The target was a bacterial PilZ domain-containing protein.

Target sequence: MTKSRVLKRHHLIYYLEVFDLETNGLLGHLVDITTRGIKLVSKERLPLNKTFILKLMLPEGYFQEKEIHFEGKSLWSSNDINPDFFDTGFEVTSLSLEERKILRKLIEQIGFND

Starting nanobody, with residues numbered sequentially along the chain: EVQLVESGGGLVRAGGSLRLSCAASLRTSDSNIKTMGWFRQDPGKEREFVAAIFIKVGSTSYPDSVKGRFTISKDNARNAVYLQMNNLKPEDTAVYYCAVSNSYMLSASYFDYWGQGTQVTVSS

All structures and outcomes described here came from computation, and none reflects a measured affinity.

Candidate 1 made two substitutions in the starting nanobody, T60I in CDR2 and L106M in CDR3, and computed binding went down sharply. Leu106 had rested against the target's Leu21 and His69, whereas methionine kept only His69. Thr60 had just grazed the target's Glu22, and isoleucine found no lasting partner. A new hydrogen bond from the binder's Ser59 to Glu22 did not compensate. The lost nonpolar contact may have mattered, but the two substitutions could not be separated. The starting design remained the baseline.

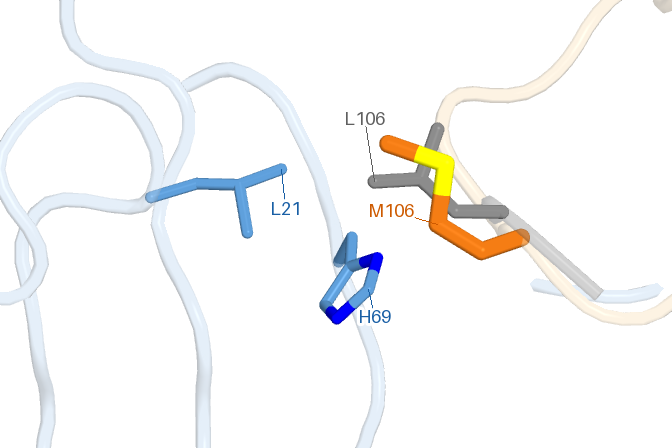
L106M beside the target's Leu21 and His69, with the old side chain in gray, the new one in orange and target residues in blue. In every panel, a dashed line is a polar contact in that particular model; the text follows the consensus of the predictions, so the two can differ.

Candidate 2 combined K34A in CDR1 with T60R and S61D in CDR2, and the predicted effect was strongly negative. The complex could not be modelled with confidence, so there were no new contacts to examine. Lys34 had formed a salt bridge with the target's Glu99 and a hydrogen bond to the backbone of Ser94, and alanine's methyl group can make neither. Thr60 and Ser61 had only brushed the target's Glu22 and Leu21, respectively, so the new charges there may also have contributed.

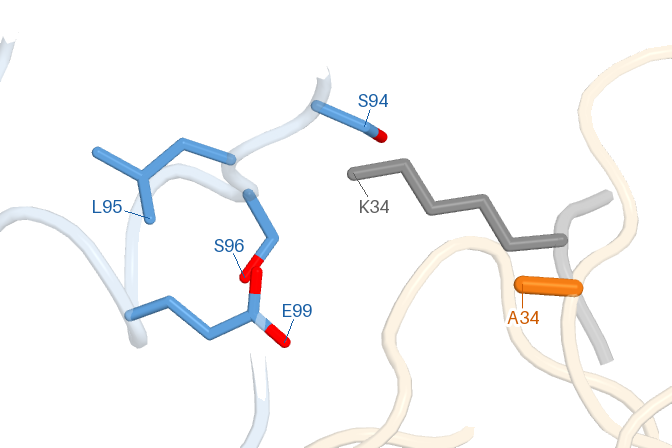
K34A near the target's Ser94, Leu95, Ser96 and Glu99.

Candidate 3, with K34F and the CDR3 substitution S103H, ranked far lower than the baseline. Phenylalanine gave up the lysine's salt bridge and hydrogen bond and hardly reached the target's Ser94. His103 lay against the target's Ser96 and Glu98, where serine had lain against Glu99. In CDR2, Val57 took over from Lys56 in packing against the target's Glu71. Both substituted positions had thus let go of Glu99, a plausible cause of the drop.

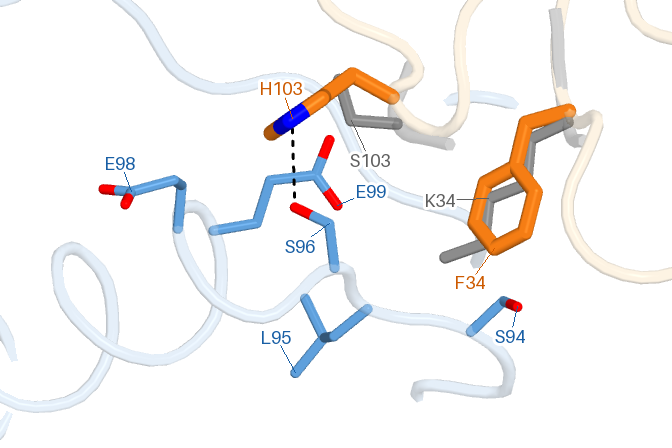
S103H and K34F with the target's Ser94, Ser96, Glu98 and Glu99.

The single CDR3 substitution Y104V in candidate 4 was computed to be favorable. Tyr104 had covered the target's strand residues Ile53, His69, Phe70 and Glu71, with a hydrogen bond to Glu71 and backbone hydrogen bonds to His69 and Glu99. Valine lost the Glu71 contacts but kept the rest. The binder's Ser103 now hydrogen-bonded to Glu99, and Lys56 stopped packing against Glu71. A compact, branched side chain may have let the loop sit more comfortably on the strands. This became the baseline.

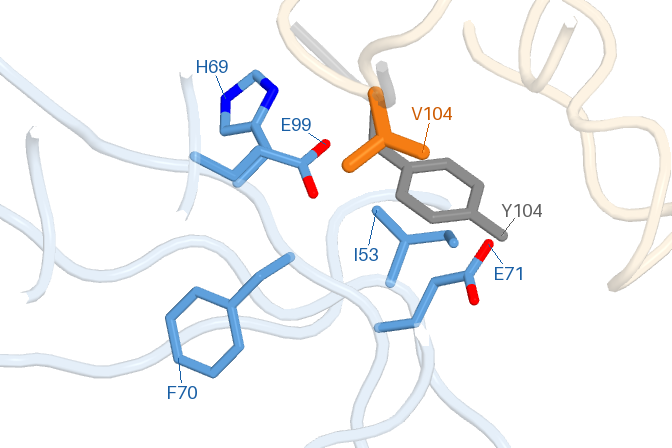
Y104V among the target's Ile53, His69, Phe70, Glu71 and Glu99.

Candidate 5 carried F54Y in CDR2 and was expected to be a much weaker binder. Phe54 had lain against the target's Leu21 and Ile53, and with tyrosine no reliable binding arrangement emerged. The only difference was a hydroxyl group, which suggested that this nonpolar patch had little room for a longer ring or no way to satisfy a buried polar group.

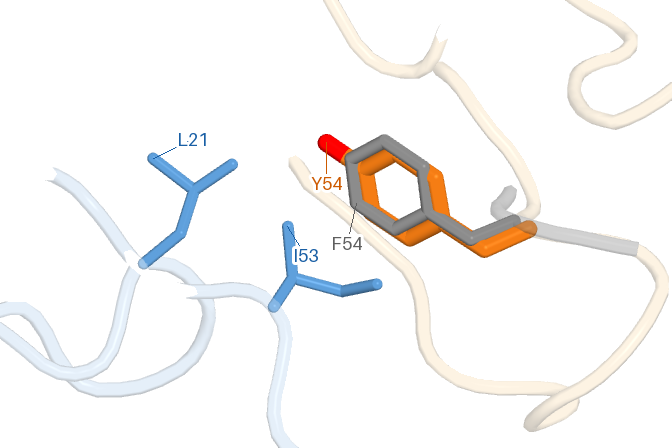
F54Y next to the target's Leu21 and Ile53.

For candidate 6, K56Y in CDR2 plus Y110R in CDR3, computed binding went down. Lys56 had been in marginal contact with the target's Glu71 and Ser94, and tyrosine only skimmed Glu71. Arg110 exchanged the tyrosine's packing on the target's helix residue Glu98 for a hydrogen bond to Ser96. The target's Glu99 also lost its salt bridge with the binder's Lys34 and its hydrogen bonds with Ser103 and Val104. That loosening could explain the result, though it could not be assigned to either substitution.

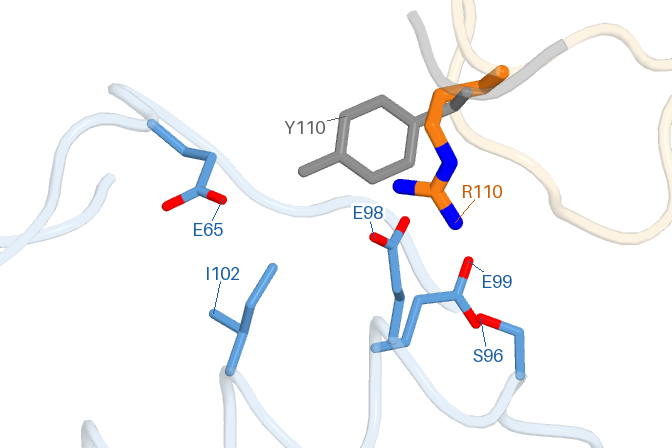
Y110R near the target's Glu65, Ser96, Glu98, Glu99 and Ile102.

Candidate 7 paired F54I with S61L, and the predicted effect was heavily negative. Ile54 still met the target's Ile53 but no longer Leu21, which also lost the binder's Leu106. Leu61 reached Leu21 and Glu22 more fully than serine had, and Ser59 gained a hydrogen bond to Glu22, yet these additions were not enough. Together with F54Y, this suggested that position 54 needed the shape of phenylalanine as well as its nonpolar character, although S61L may have shared in the loss.

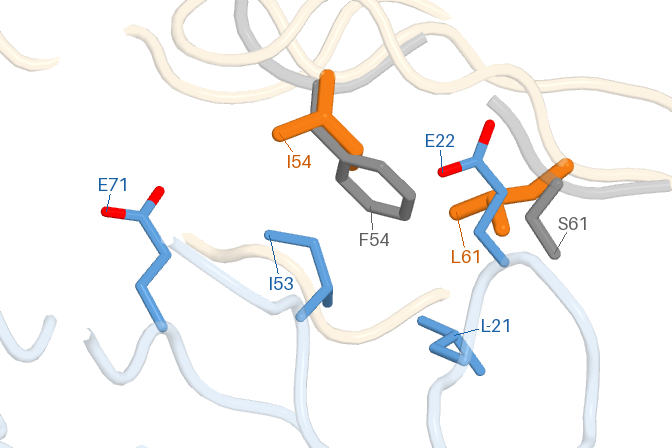
F54I and S61L with the target's Leu21, Glu22, Ile53 and Glu71.

With K56R and S61Y, candidate 8 ranked higher. Arg56 turned the lysine's slight contacts into a salt bridge with the target's Glu71 and a hydrogen bond to Ser94. Arginine's broad guanidinium group carries several hydrogen-bond donors and suits engaging two partners at once. Tyr61 settled against the target's Leu21, which serine had only grazed, while the binder's Leu106 withdrew from it. Either substitution could have supplied the gain, and both were carried into the new baseline.

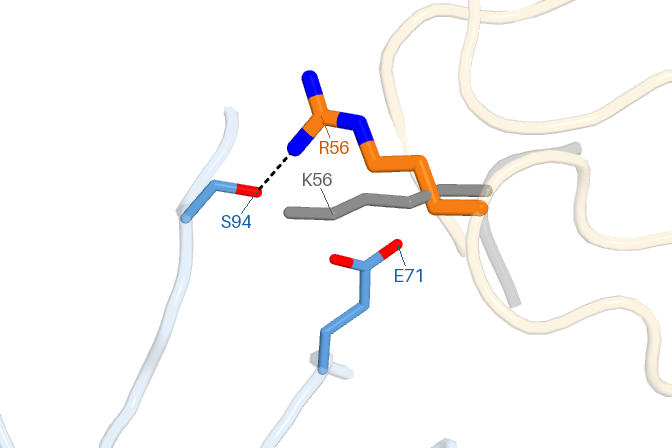
K56R with the target's Glu71 and Ser94.

Candidate 9 introduced K34R in CDR1 and N102P and S109K in CDR3, and it was expected to be a stronger binder. The contacts did not explain why. Arg34 lost the lysine's bonds to the target's Ser94 and Glu99 and only skimmed Glu71 and Ser94. Pro102 brushed the target's Ser96 as asparagine had, and Lys109 just reached Glu65, where serine had no regular partner. Proline may have stiffened the loop, and the added positive charge may have suited the acidic surface. All three substitutions joined the baseline.

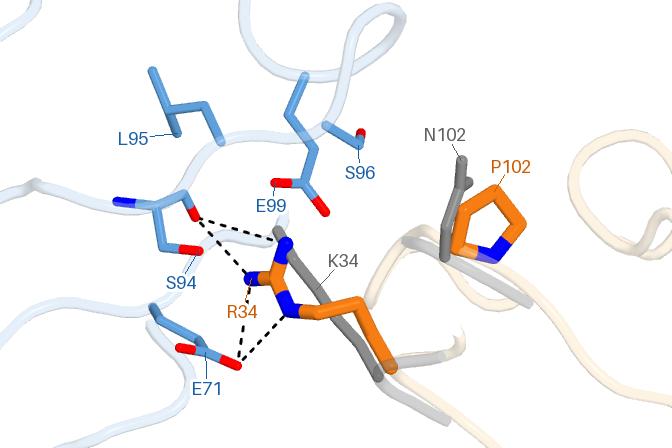
K34R and N102P near the target's Glu71, Ser94, Ser96 and Glu99.

Y110R on its own, candidate 10, was computed to be unfavorable. Arginine lay against the target's Glu98 as tyrosine had, but formed no salt bridge with it. The binder's Thr60 gained a backbone hydrogen bond to the target's Glu22. The contacts gave no clear cause, though a flat ring may have covered the helix better than a flexible, charged chain. The result suggested that Y110R had also contributed to the decline in candidate 6.

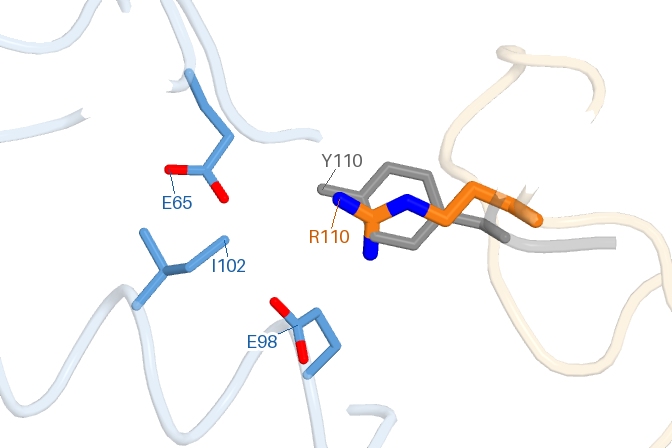
Y110R beside the target's Glu65, Glu98 and Ile102.

Candidate 11 made I55W and Y61S in CDR2, and computed binding stayed about level. Neither isoleucine nor tryptophan at position 55 made lasting contact with the target. Returning position 61 to serine left only a faint touch on the target's Leu21, and the Thr60 backbone bond to Glu22 appeared again. The tyrosine's packing therefore seemed dispensable. The baseline was kept.

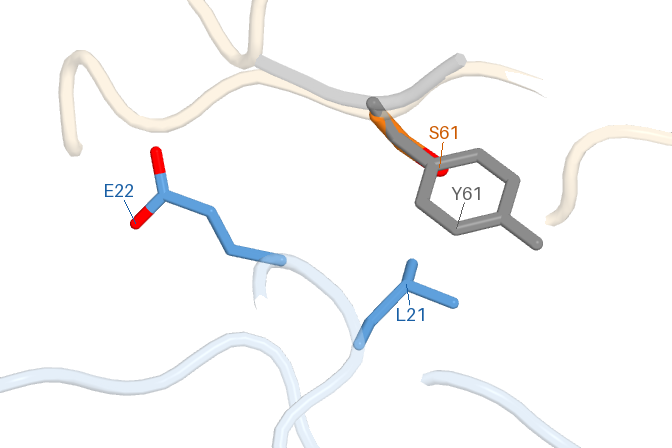
Y61S near the target's Leu21 and Glu22.

Candidate 12, which joined S31Y in CDR1 to Y61S, ranked about the same as the baseline. Position 31 stayed clear of the target with either side chain, and Ser61 again hardly met the target's Leu21. The binder's Arg56 lost its hydrogen bond to Ser94, while Thr60 and Ser103 gained bonds to the target's Glu22 and Ser96, respectively. A second neutral result without Tyr61 pointed indirectly to Arg56 as the more useful substitution in candidate 8.

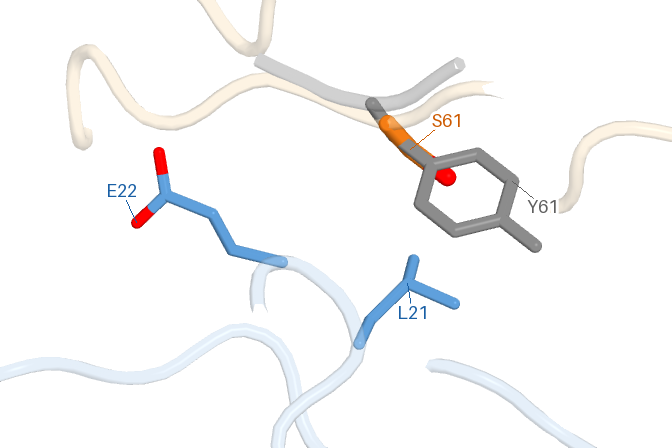
Y61S with the target's Leu21 and Glu22.

The predicted effect of N32D, the CDR1 substitution in candidate 13, was neutral. Neither asparagine nor aspartate held a contact with the target, so the new negative charge was probably too far from the target's glutamates to matter.

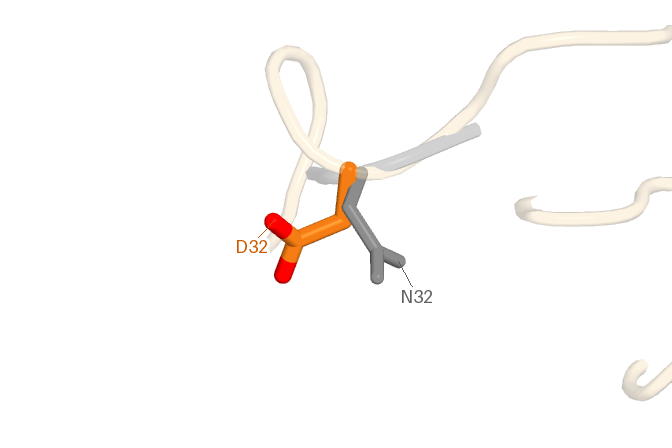
N32D, with no target residue close enough to be drawn.

Candidate 14 carried S31Y alone and left computed binding essentially unchanged. Like serine, the tyrosine found no stable partner. Elsewhere, the binder's Arg34 formed a salt bridge with the target's Glu99, and Thr60 made its backbone bond to Glu22. Extra bonds in a model evidently did not always bring a higher rank.

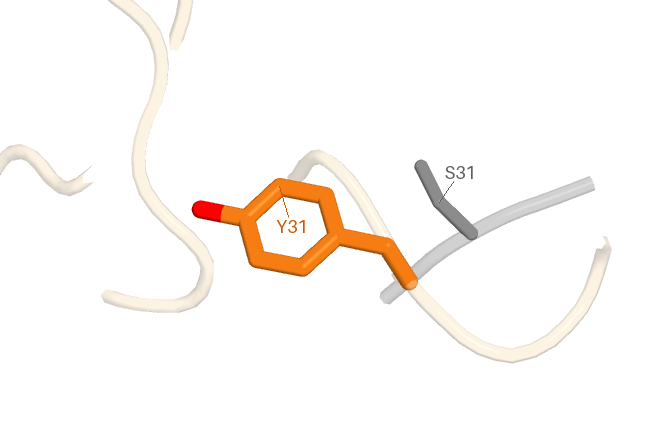
S31Y, with no target residue near enough to show.

Candidate 15 changed three adjacent CDR1 residues with D30N, S31Y and N32D, and it ranked alongside the baseline. None of the three engaged the target before or after. The binder's Arg56 lost its salt bridge to the target's Glu71, and Thr60 gained the Glu22 backbone bond. This stretch of CDR1 appeared tolerant of change, and the baseline stood.

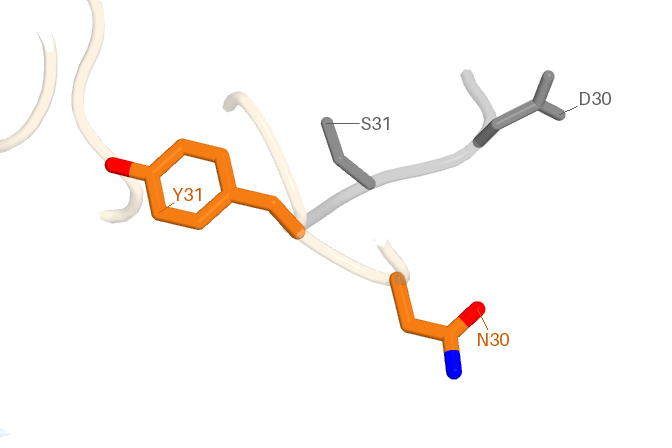
D30N and S31Y, with the old binder laid onto the new pose and no target residue close enough to be drawn.

Candidate 16 combined R56K, L106I and Y110W and was expected to be a weaker binder. Lys56 merely rested against the target's Glu71, without the arginine's salt bridge or its hydrogen bond to Ser94. Ile106 kept the leucine's contact with the target's His69. Trp110 extended from Glu98 to Ile102 on the target's helix, and the binder's Val104 gained contact with Glu71. Losing both polar bonds of Arg56 was a plausible cause, but the branching of isoleucine or the bulk of tryptophan could also have played a part.

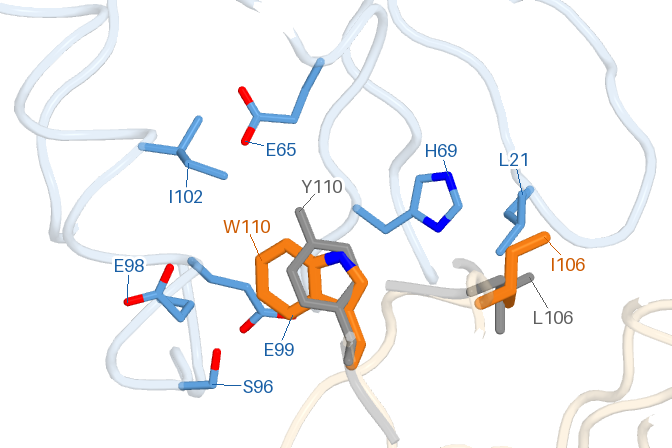
Y110W and L106I with the target's Leu21, His69, Glu98 and Ile102.

Candidate 17 made M105Y and K109L in CDR3, and computed binding went down steeply. No dependable model of the complex was obtained. Met105 had fitted against the target's Ile68 and His69, where a rigid ring might not be accommodated as readily as a flexible chain. Leucine at position 109 also removed a positive charge near the target's Glu65. Their separate effects remained unknown.

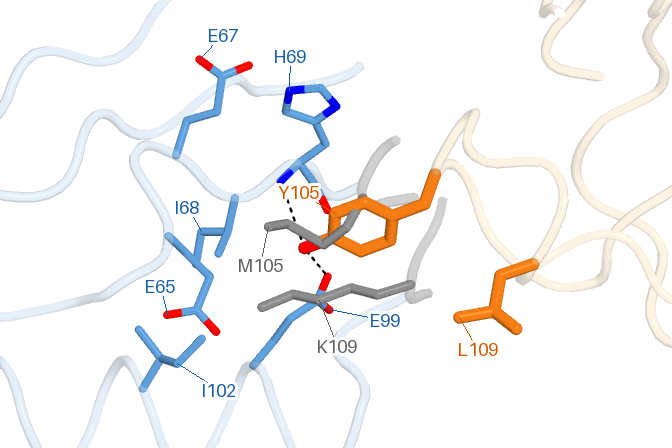
M105Y and K109L near the target's Glu65, Glu67, Ile68 and His69.

The best design overall was candidate 9, which carried K34R, K56R, S61Y, N102P, Y104V and S109K. It ranked far higher than the starting nanobody, and its interface was predicted with confidence.

Final sequence: EVQLVESGGGLVRAGGSLRLSCAASLRTSDSNIRTMGWFRQDPGKEREFVAAIFIRVGSTYYPDSVKGRFTISKDNARNAVYLQMNNLKPEDTAVYYCAVSPSVMLSAKYFDYWGQGTQVTVSS

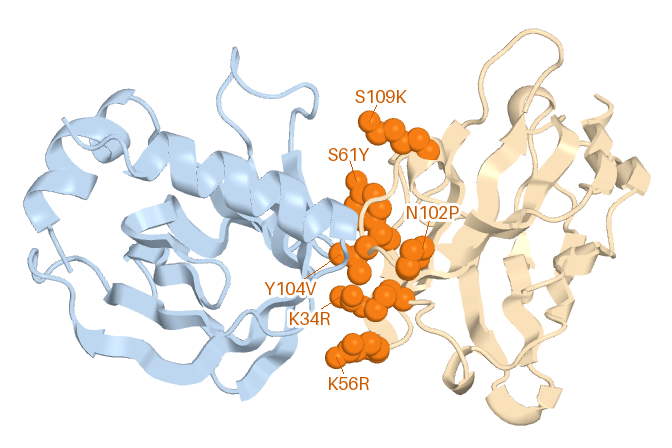
The final complex, with the target in pale blue, the binder in pale orange and the side chains that differ from the start as orange spheres.

The predictions favored a close nonpolar fit to the target's strands and the nearby Leu21. The binder's Phe54 spanned Leu21 and Ile53, and compact Val104 covered Ile53, His69 and Phe70 while hydrogen-bonding through its backbone to His69 and Glu99. Around them, Val57 lay on the target's Thr51, Ile53 and Glu71, flexible Met105 on Ile68 and His69, and Leu106 on His69. At the polar edge, the preferred designs had arginine at binder position 56 facing the target's Glu71 and Ser94, a small serine at 103 bonding to Glu99, and tyrosine at 110 against Glu98. They also had positive side chains at 34 and 109 and proline at 102, although none of these was assessed alone.

The clearest things to avoid, according to the predictions, were tyrosine at binder positions 54 and 104 and arginine at 110. Designs with an uncharged residue at 34, isoleucine at 54 or tyrosine at 105 also ranked far lower, though always with other substitutions present. The changes made at positions 30 to 32 and 55, and the choice between serine and tyrosine at 61, made little predicted difference.